User: The target is the RES domain-containing protein from Cysteiniphilum.

Target sequence: MIAWRITQKQFADPPLNGLGGLFASGRWHSRGQQIIYMAESQSLAILESLVHYDTANAPIEQVIISADIAAVSLLTATDIGLDNDDIRGMHVYDLRALGDNWLKQKTSCVLKVPSIITPFDEYNYLINPLHQDFAKIKKIKLTDFRFDKRLLRS

Starting binder: MSEKLLKAAEILKKAIEEYKEGKGKSILDALFSQVKKFGFSPDEIKEVIEYLDEHVDWDLELI

Folding the sequences together gives this model.
Amino acid sequence: MIAWRITQKQFADPPLNGLGGLFASGRWHSRGQQIIYMAESQSLAILESLVHYDTANAPIEQVIISADIAAVSLLTATDIGLDNDDIRGMHVYDLRALGDNWLKQKTSCVLKVPSIITPFDEYNYLINPLHQDFAKIKKIKLTDFRFDKRLLRS
Amino acid sequence: MSEKLLKAAEILKKAIEEYKEGKGKSILDALFSQVKKFGFSPDEIKEVIEYLDEHVDWDLELI
Repeated sequence: MIAWRITQKQFADPPLNGLGGLFASGRWHSRGQQIIYMAESQSLAILESLVHYDTANAPIEQVIISADIAAVSLLTATDIGLDNDDIRGMHVYDLRALGDNWLKQKTSCVLKVPSIITPFDEYNYLINPLHQDFAKIKKIKLTDFRFDKRLLRS
Repeated sequence: MSEKLLKAAEILKKAIEEYKEGKGKSILDALFSQVKKFGFSPDEIKEVIEYLDEHVDWDLELI
């Protein structure tokens, strides 16, 4: 089971550090949490990254990070009592409360959640870097990445 | 708070103020630049965040 993340090259040392969540809230966490967002596929990782950029502000030097997460504990949104359709209708603050609680309780290293930007059966992986299983993540690889320029609007 | 942390916090405070004025600064890039420059730990970053919360009204969202 391989998870994927695109990030700026200068921020990938060490890979999967989760420091961005300390400074910024996301869909599944309030500001002040160490958390890592990954996608189930390279194409989904590209899409999730593209929503933040245009030609003027896209980072030139990025990396795509792959990691084998098969050895760590994983829960799904259903395992925490949520239907995927319910999640698409929830307010972001409710999603943040769920993510914050999952991080605090450390019930799994990974929480598998539906992508909000795709309509069907595509998933992102939330990873808690403070979970005891985090050290079991294997085959972490960084590869230089640049968006195809046709993907960026000017 | 250490002298290096206070210096970083003041740089970030200024970046936040400029961003709120619409001057196009990226707060996230400024934060990561300071982390890289000084090698801050997560606990040191939390200390900087506490300073910022006391001195400037800010919030930053990743989607």

Advisor: Structures and outcomes here are computed, not measured, so each change in binding reflects how a prediction rates that variant's interface.

User: In the first trial, how is binding affected by the replacement F32L?

Advisor: Predicted binding hardly changes, so the starting binder remains the working design. In the binder's second helix, F32 lies against target F11, L19 and G20. Leucine keeps F11 and L19 and trades G20 for F23, so either hydrophobic side chain seems to serve here.

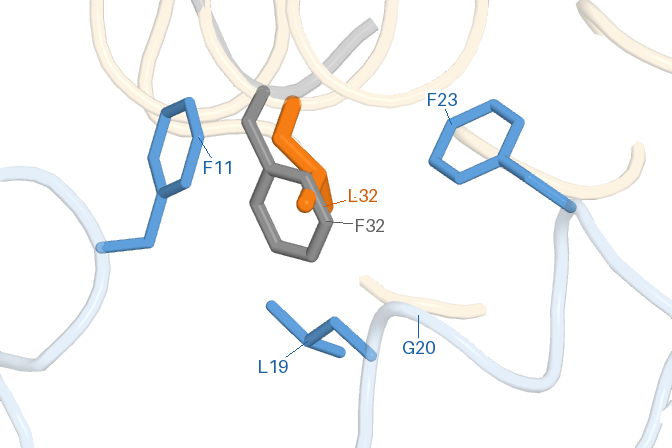
F32L beside target F11, L19, G20 and F23, with the old side chain gray, the new one orange and target residues blue. Dashes in these pictures mark polar contacts in a single prediction; the text follows the consensus of the predictions, so the two can differ.

User: Is binding lost with P42E?

Advisor: Yes, predicted binding declines, and the replacement is dropped. P42, in the binder's third helix, rests against target L19 and Q34, whereas the variant has no reliable placement. A charge probably suits the greasy L19 poorly.

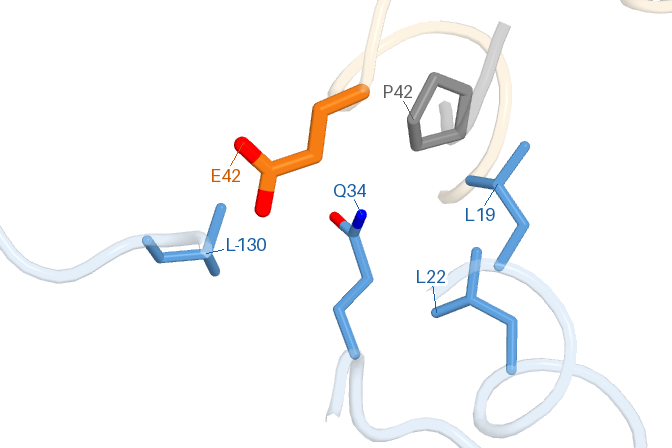
P42E with target L19, L22, Q34 and L130.

User: Do S33Y, W58D and E61Y together make a better binder?

Advisor: No, a worse one in the prediction, so none is kept. Binder S33 has no steady contact, but in the tail W58 leans on target R31 and E61 forms a salt bridge with target R96. The variant cannot be placed confidently. Losing those arginine partners may matter, though no replacement is isolated.

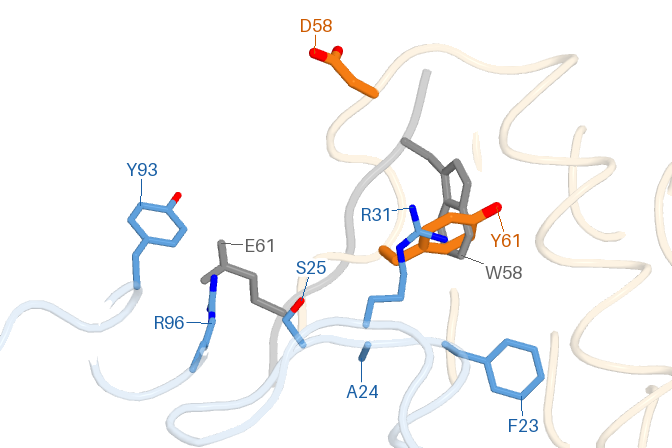
E61Y and W58D, overlaid on the earlier design's pose, near target S25, R31 and R96.

User: Is the I63Y version better than the working design?

Advisor: No, they are predicted to be on par, and I63 stays. This terminal binder residue only grazes target R27, V51 and H52. Tyrosine reaches target Y37 and hydrogen-bonds through its backbone to H52, but these additions bring no evident benefit.

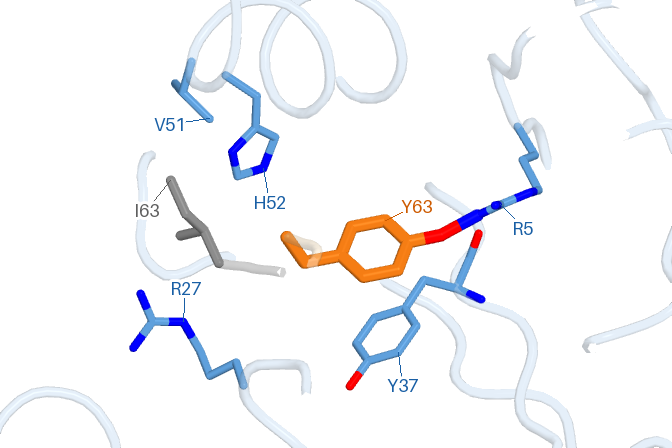
I63Y with target R27, Y37, V51 and H52.

User: What does L62M do to binding?

Advisor: Little, by the prediction, so the working design stands. Both residues in the binder's tail touch target A24 and form a backbone hydrogen bond with target S25. That bond needs no particular side chain, which may explain the tolerance.

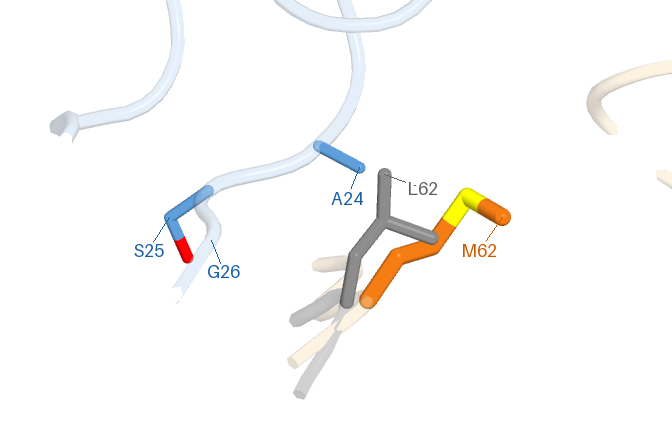
L62M with target A24, S25 and G26.

User: Does L31M cost any binding?

Advisor: No, predicted binding rises greatly, and L31M enters the working design. Both side chains, in the binder's second helix, contact target F23. Binder I63 also gains target G26, while binder P42 loses target L19. Flexible, sulfur-bearing methionine may fit the aromatic ring better, though the contacts alone don't explain so large a gain.

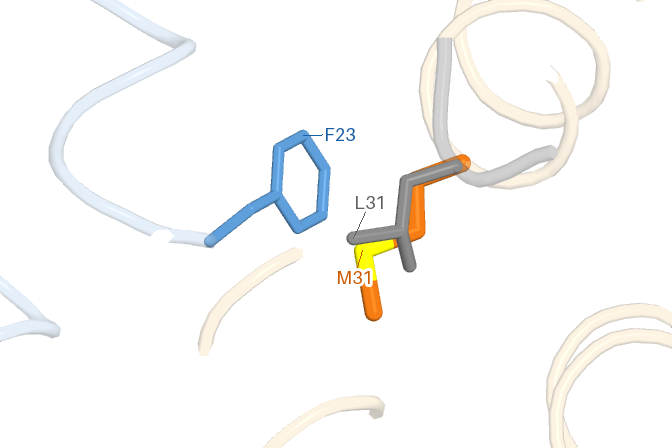
L31M beside target F23.

User: Do F32M, E61Y and I63Q improve the binder?

Advisor: No, the computed result is worse, and they are discarded. Binder M32 keeps target F11, L19 and F23 but loses G20. Y61 gives up the salt bridge to target R96, Q63 leaves target G26 and R27, and binder L60 loses target A24 and S25. A loosened tail is a plausible cause.

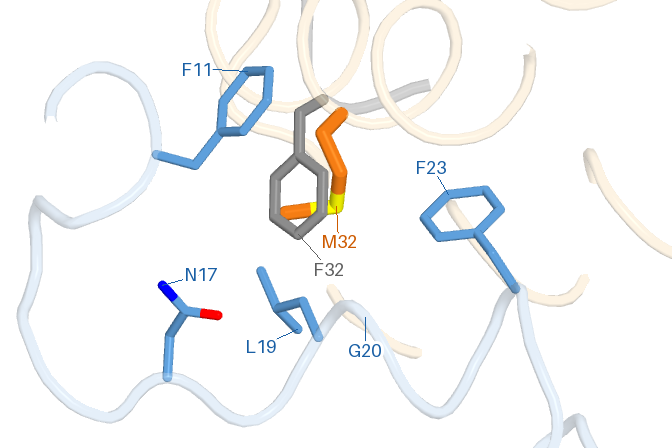
F32M with target F11, L19, G20 and F23.

User: Does a version with M31I, I45F and I49W beat the working design?

Advisor: No, it is predicted to be far poorer and is set aside. All three original binder residues touch target F23, with I45 and I49 also covering L22, and I45 reaching L19. No dependable complex emerges for the variant. Larger rings may overcrowd this hydrophobic cluster, although M31I could contribute too.

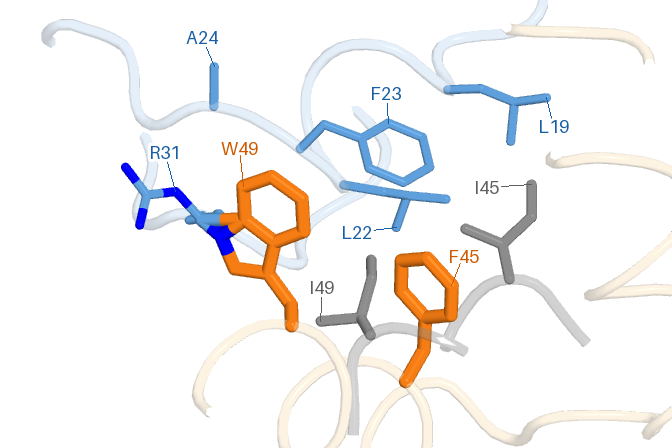
I49W and I45F with target L19, L22, F23 and R31.

User: How does D59Y affect binding?

Advisor: Negatively, in the prediction, so D59 stays. This residue in the binder's tail swaps a salt bridge with target R31 for a hydrogen bond to target R96. The binder's third helix also loses some contact with target L19 and L22, so the cost may extend beyond the missing charge.

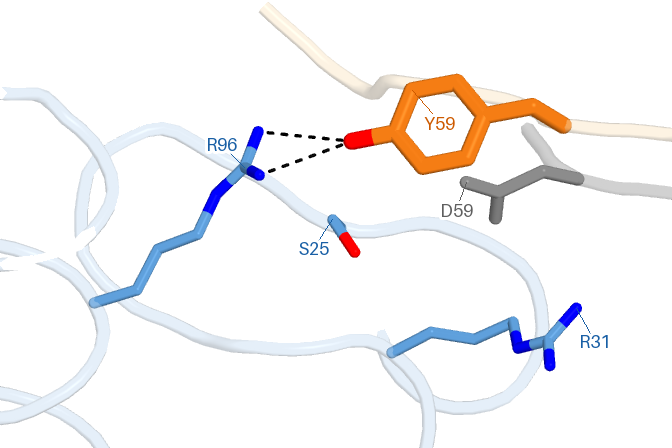
D59Y with target S25, R31 and R96.

User: Is binding lost with L12M, S26N and L62I?

Advisor: No, it is predicted to improve, and all three join the working design. M12 reaches from the binder's first helix to target F23, where leucine had no steady contact. Binder I62 keeps target A24 and S25 and adds H52. Binder loop position 26 has no steady contact before or after. Either new contact could help, but the credit can't be divided.

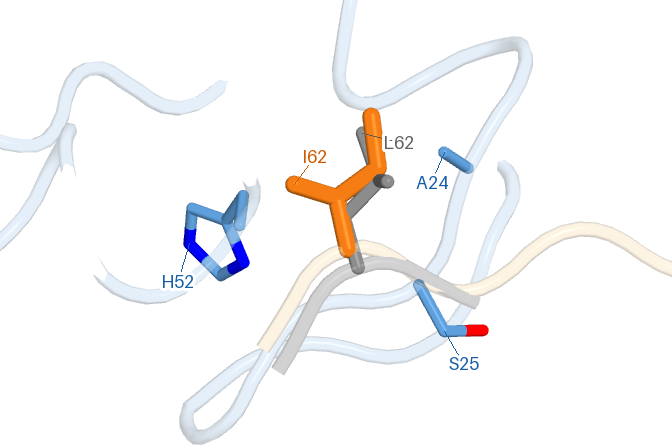
L62I with target A24, S25 and H52.

User: Does F32L make this working design a better binder?

Advisor: Yes, much better by the prediction, and it is carried forward. As in the first trial, binder position 32 keeps target F11 and L19 and trades G20 for F23. That exchange was neutral then, so the background evidently matters. Perhaps leucine fits better now that binder M12 and M31 also surround the ring.

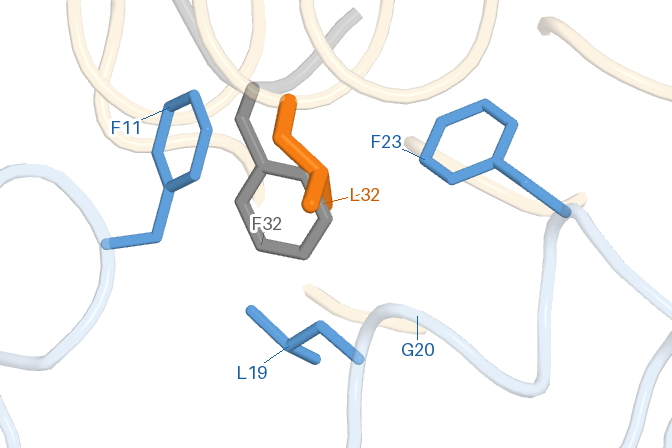
F32L with target F11, L19, G20 and F23.

User: Is the version with L28D, L32W and K36T the better binder?

Advisor: No, it is expected to be far poorer, and none is kept. In the binder's second helix, L28 and L32 both touch target F23, and K36 hydrogen-bonds to the backbone of target Q10. The variant's position is uncertain. Adding charge and bulk at a hydrophobic patch is a likely problem.

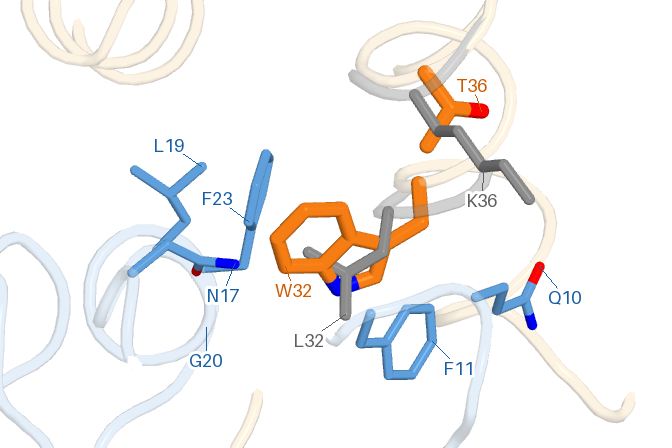
L32W and K36T with target Q10, F11, L19 and F23.

User: How is binding affected by K36L alone?

Advisor: Predicted binding falls, so K36 stays. Leucine touches target F11 but cannot make lysine's hydrogen bond to the target Q10 backbone, and binder D59 loses its salt bridge with target R31. Extra hydrophobic contact apparently doesn't pay here.

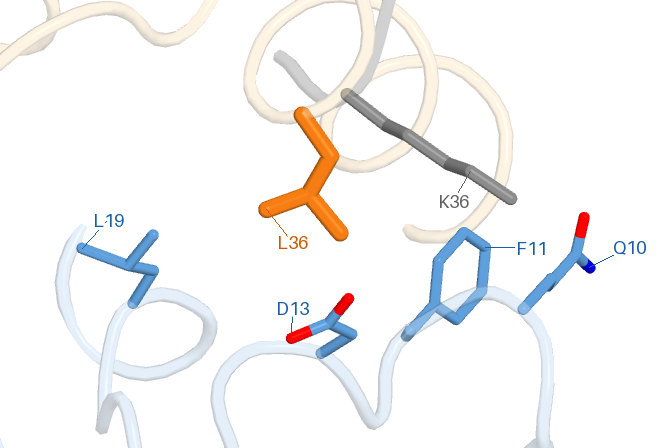
K36L with target Q10, F11, D13 and L19.

User: Does K36Q weaken binding?

Advisor: No, predicted binding is preserved, and the working design is unchanged. Glutamine also lacks the hydrogen bond, merely brushing target Q10 and D13. That bond therefore looks dispensable, and a flexible polar side chain may be what matters.

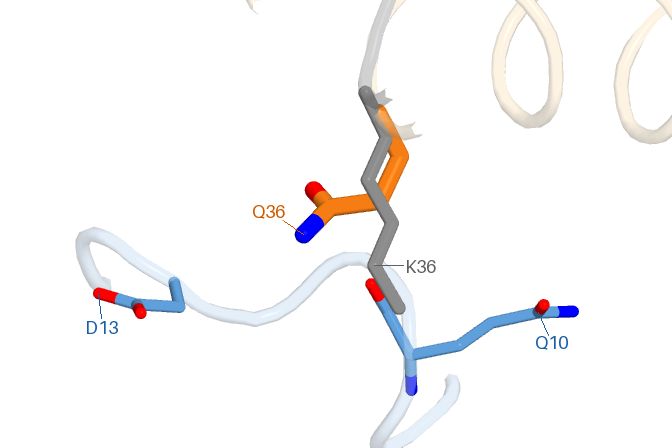
K36Q with target Q10 and D13.

User: Do M31I, K36Y and K46L make a better binder?

Advisor: No, a worse one as modelled, so they are dropped. Binder I31 still touches target F23, and position 46 stays marginal. Binder Y36 trades target Q10 for hydrogen bonds to N17 and the F11 backbone, and also leans on F11. However, binder L28 loses target F23, L32 loses L19, and D59 loses R31. Those losses may outweigh the new bonds.

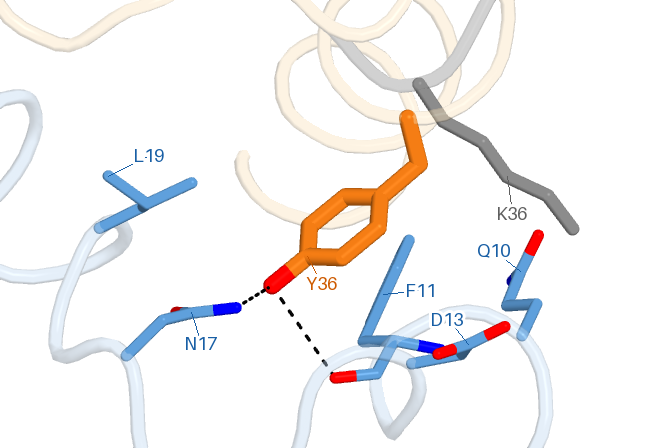
K36Y with target Q10, F11, D13 and N17.

User: Is a version with L32F, P42M and D53R better than the working design?

Advisor: No, its predicted binding is far poorer, and it is discarded. Binder F32 keeps only target F11, losing L19 and F23, although binder M42 gains L19. In the binder's third helix, D53R replaces a salt bridge to target R31 with a nearby like charge. Repulsion and thinner packing probably both hurt.

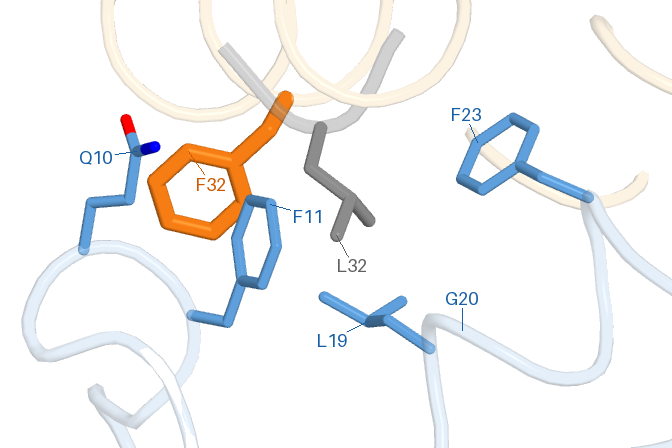
L32F with target F11, L19, G20 and F23.

User: What happens to binding with I45E, D53L and L60G?

Advisor: It drops sharply in the prediction, so none is kept. Binder I45 covers target L19, L22 and F23, D53 pairs with target R31, and L60 holds target A24 and S25. The variant has no trustworthy placement. Burying a charge, removing a salt bridge and making the tail floppier could each contribute.

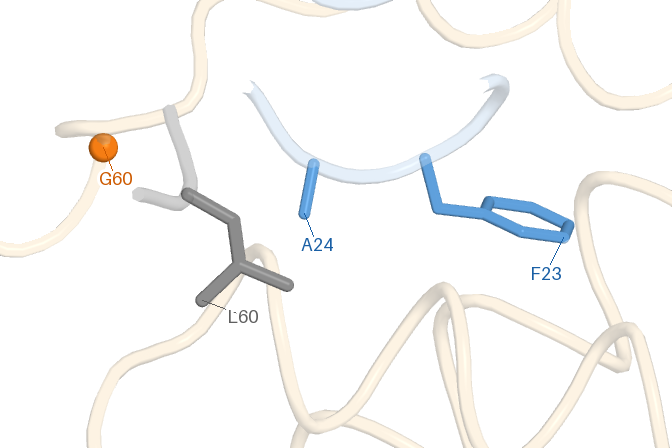
L60G, overlaid on the earlier design's pose, with target F23 and A24.

User: Is binding lost with E61Q?

Advisor: No, computed binding holds about level, and E61 stays. Glutamine replaces the salt bridge to target R96 with a hydrogen bond and also touches target S25, so a neutral polar partner seems sufficient. Binder D59 loses its bridge to target R31 here too, suggesting that it isn't essential.

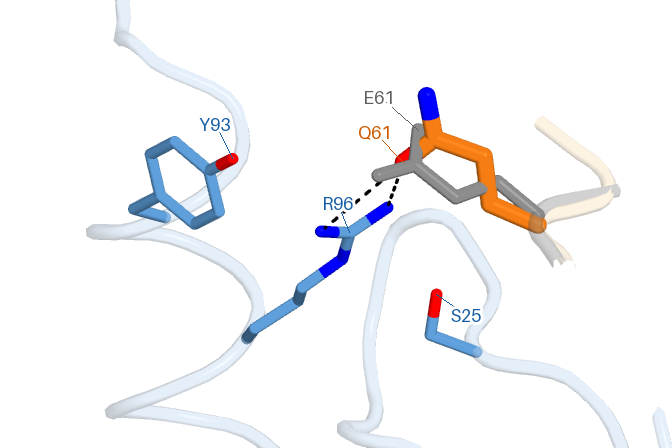
E61Q with target S25, Y93 and R96.

User: Does K36P make this a better binder?

Advisor: No, a far worse one by the prediction, and it is dropped. Proline only grazes target Q10, but glutamine lost the same hydrogen bond harmlessly. More likely, proline, which lacks a backbone NH, disturbs the binder's second helix.

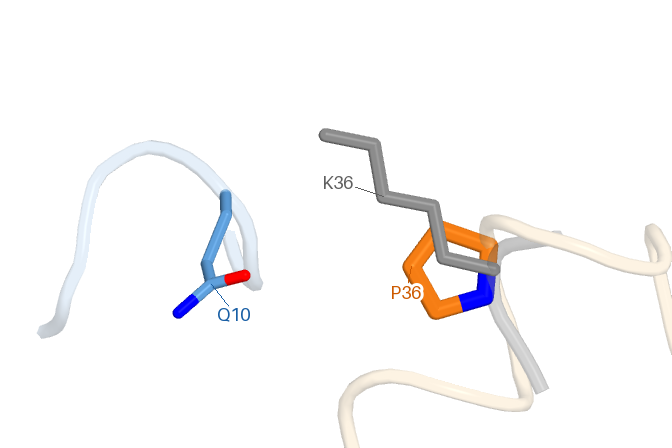
K36P beside target Q10.

User: Which design is best overall?

Advisor: The one carrying L12M, S26N, L31M, F32L and L62I. It is predicted to bind far better than the start, with a confidently modelled interface.

Its sequence is: MSEKLLKAAEIMKKAIEEYKEGKGKNILDAMLSQVKKFGFSPDEIKEVIEYLDEHVDWDLEII

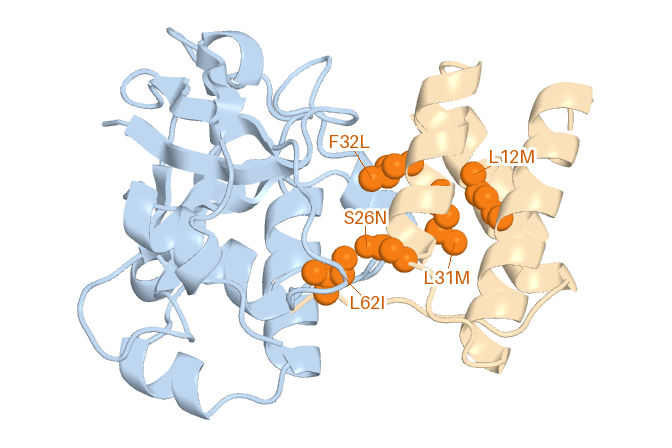
The final complex, with the target pale blue, the binder pale orange and side chains that differ from the start as orange spheres.

User: What does this target want from a binder?

Advisor: The predictions favor a close hydrophobic fit around target F23 and neighboring F11, L19 and L22, supplied by binder M12, L28, M31, L32, V35, I45 and I49. Methionine at 31 and, in the later background, leucine at 32 give the clearest gains. Variants adding charges or larger rings to this cluster fare badly, though always with other replacements alongside.

Around target R31, they favor acidic binder D53 and D59 together with W58. The binder's L60 and I62 hold target A24 and S25 through hydrophobic contact and backbone hydrogen bonds, while position 61 accepts glutamate or glutamine facing target R96.

Near target Q10, binder position 36 does best with lysine or glutamine, and worse with leucine or especially proline. The predictions also disfavor glutamate in place of binder P42, tyrosine at 59 and, less certainly, a positive charge facing target R31.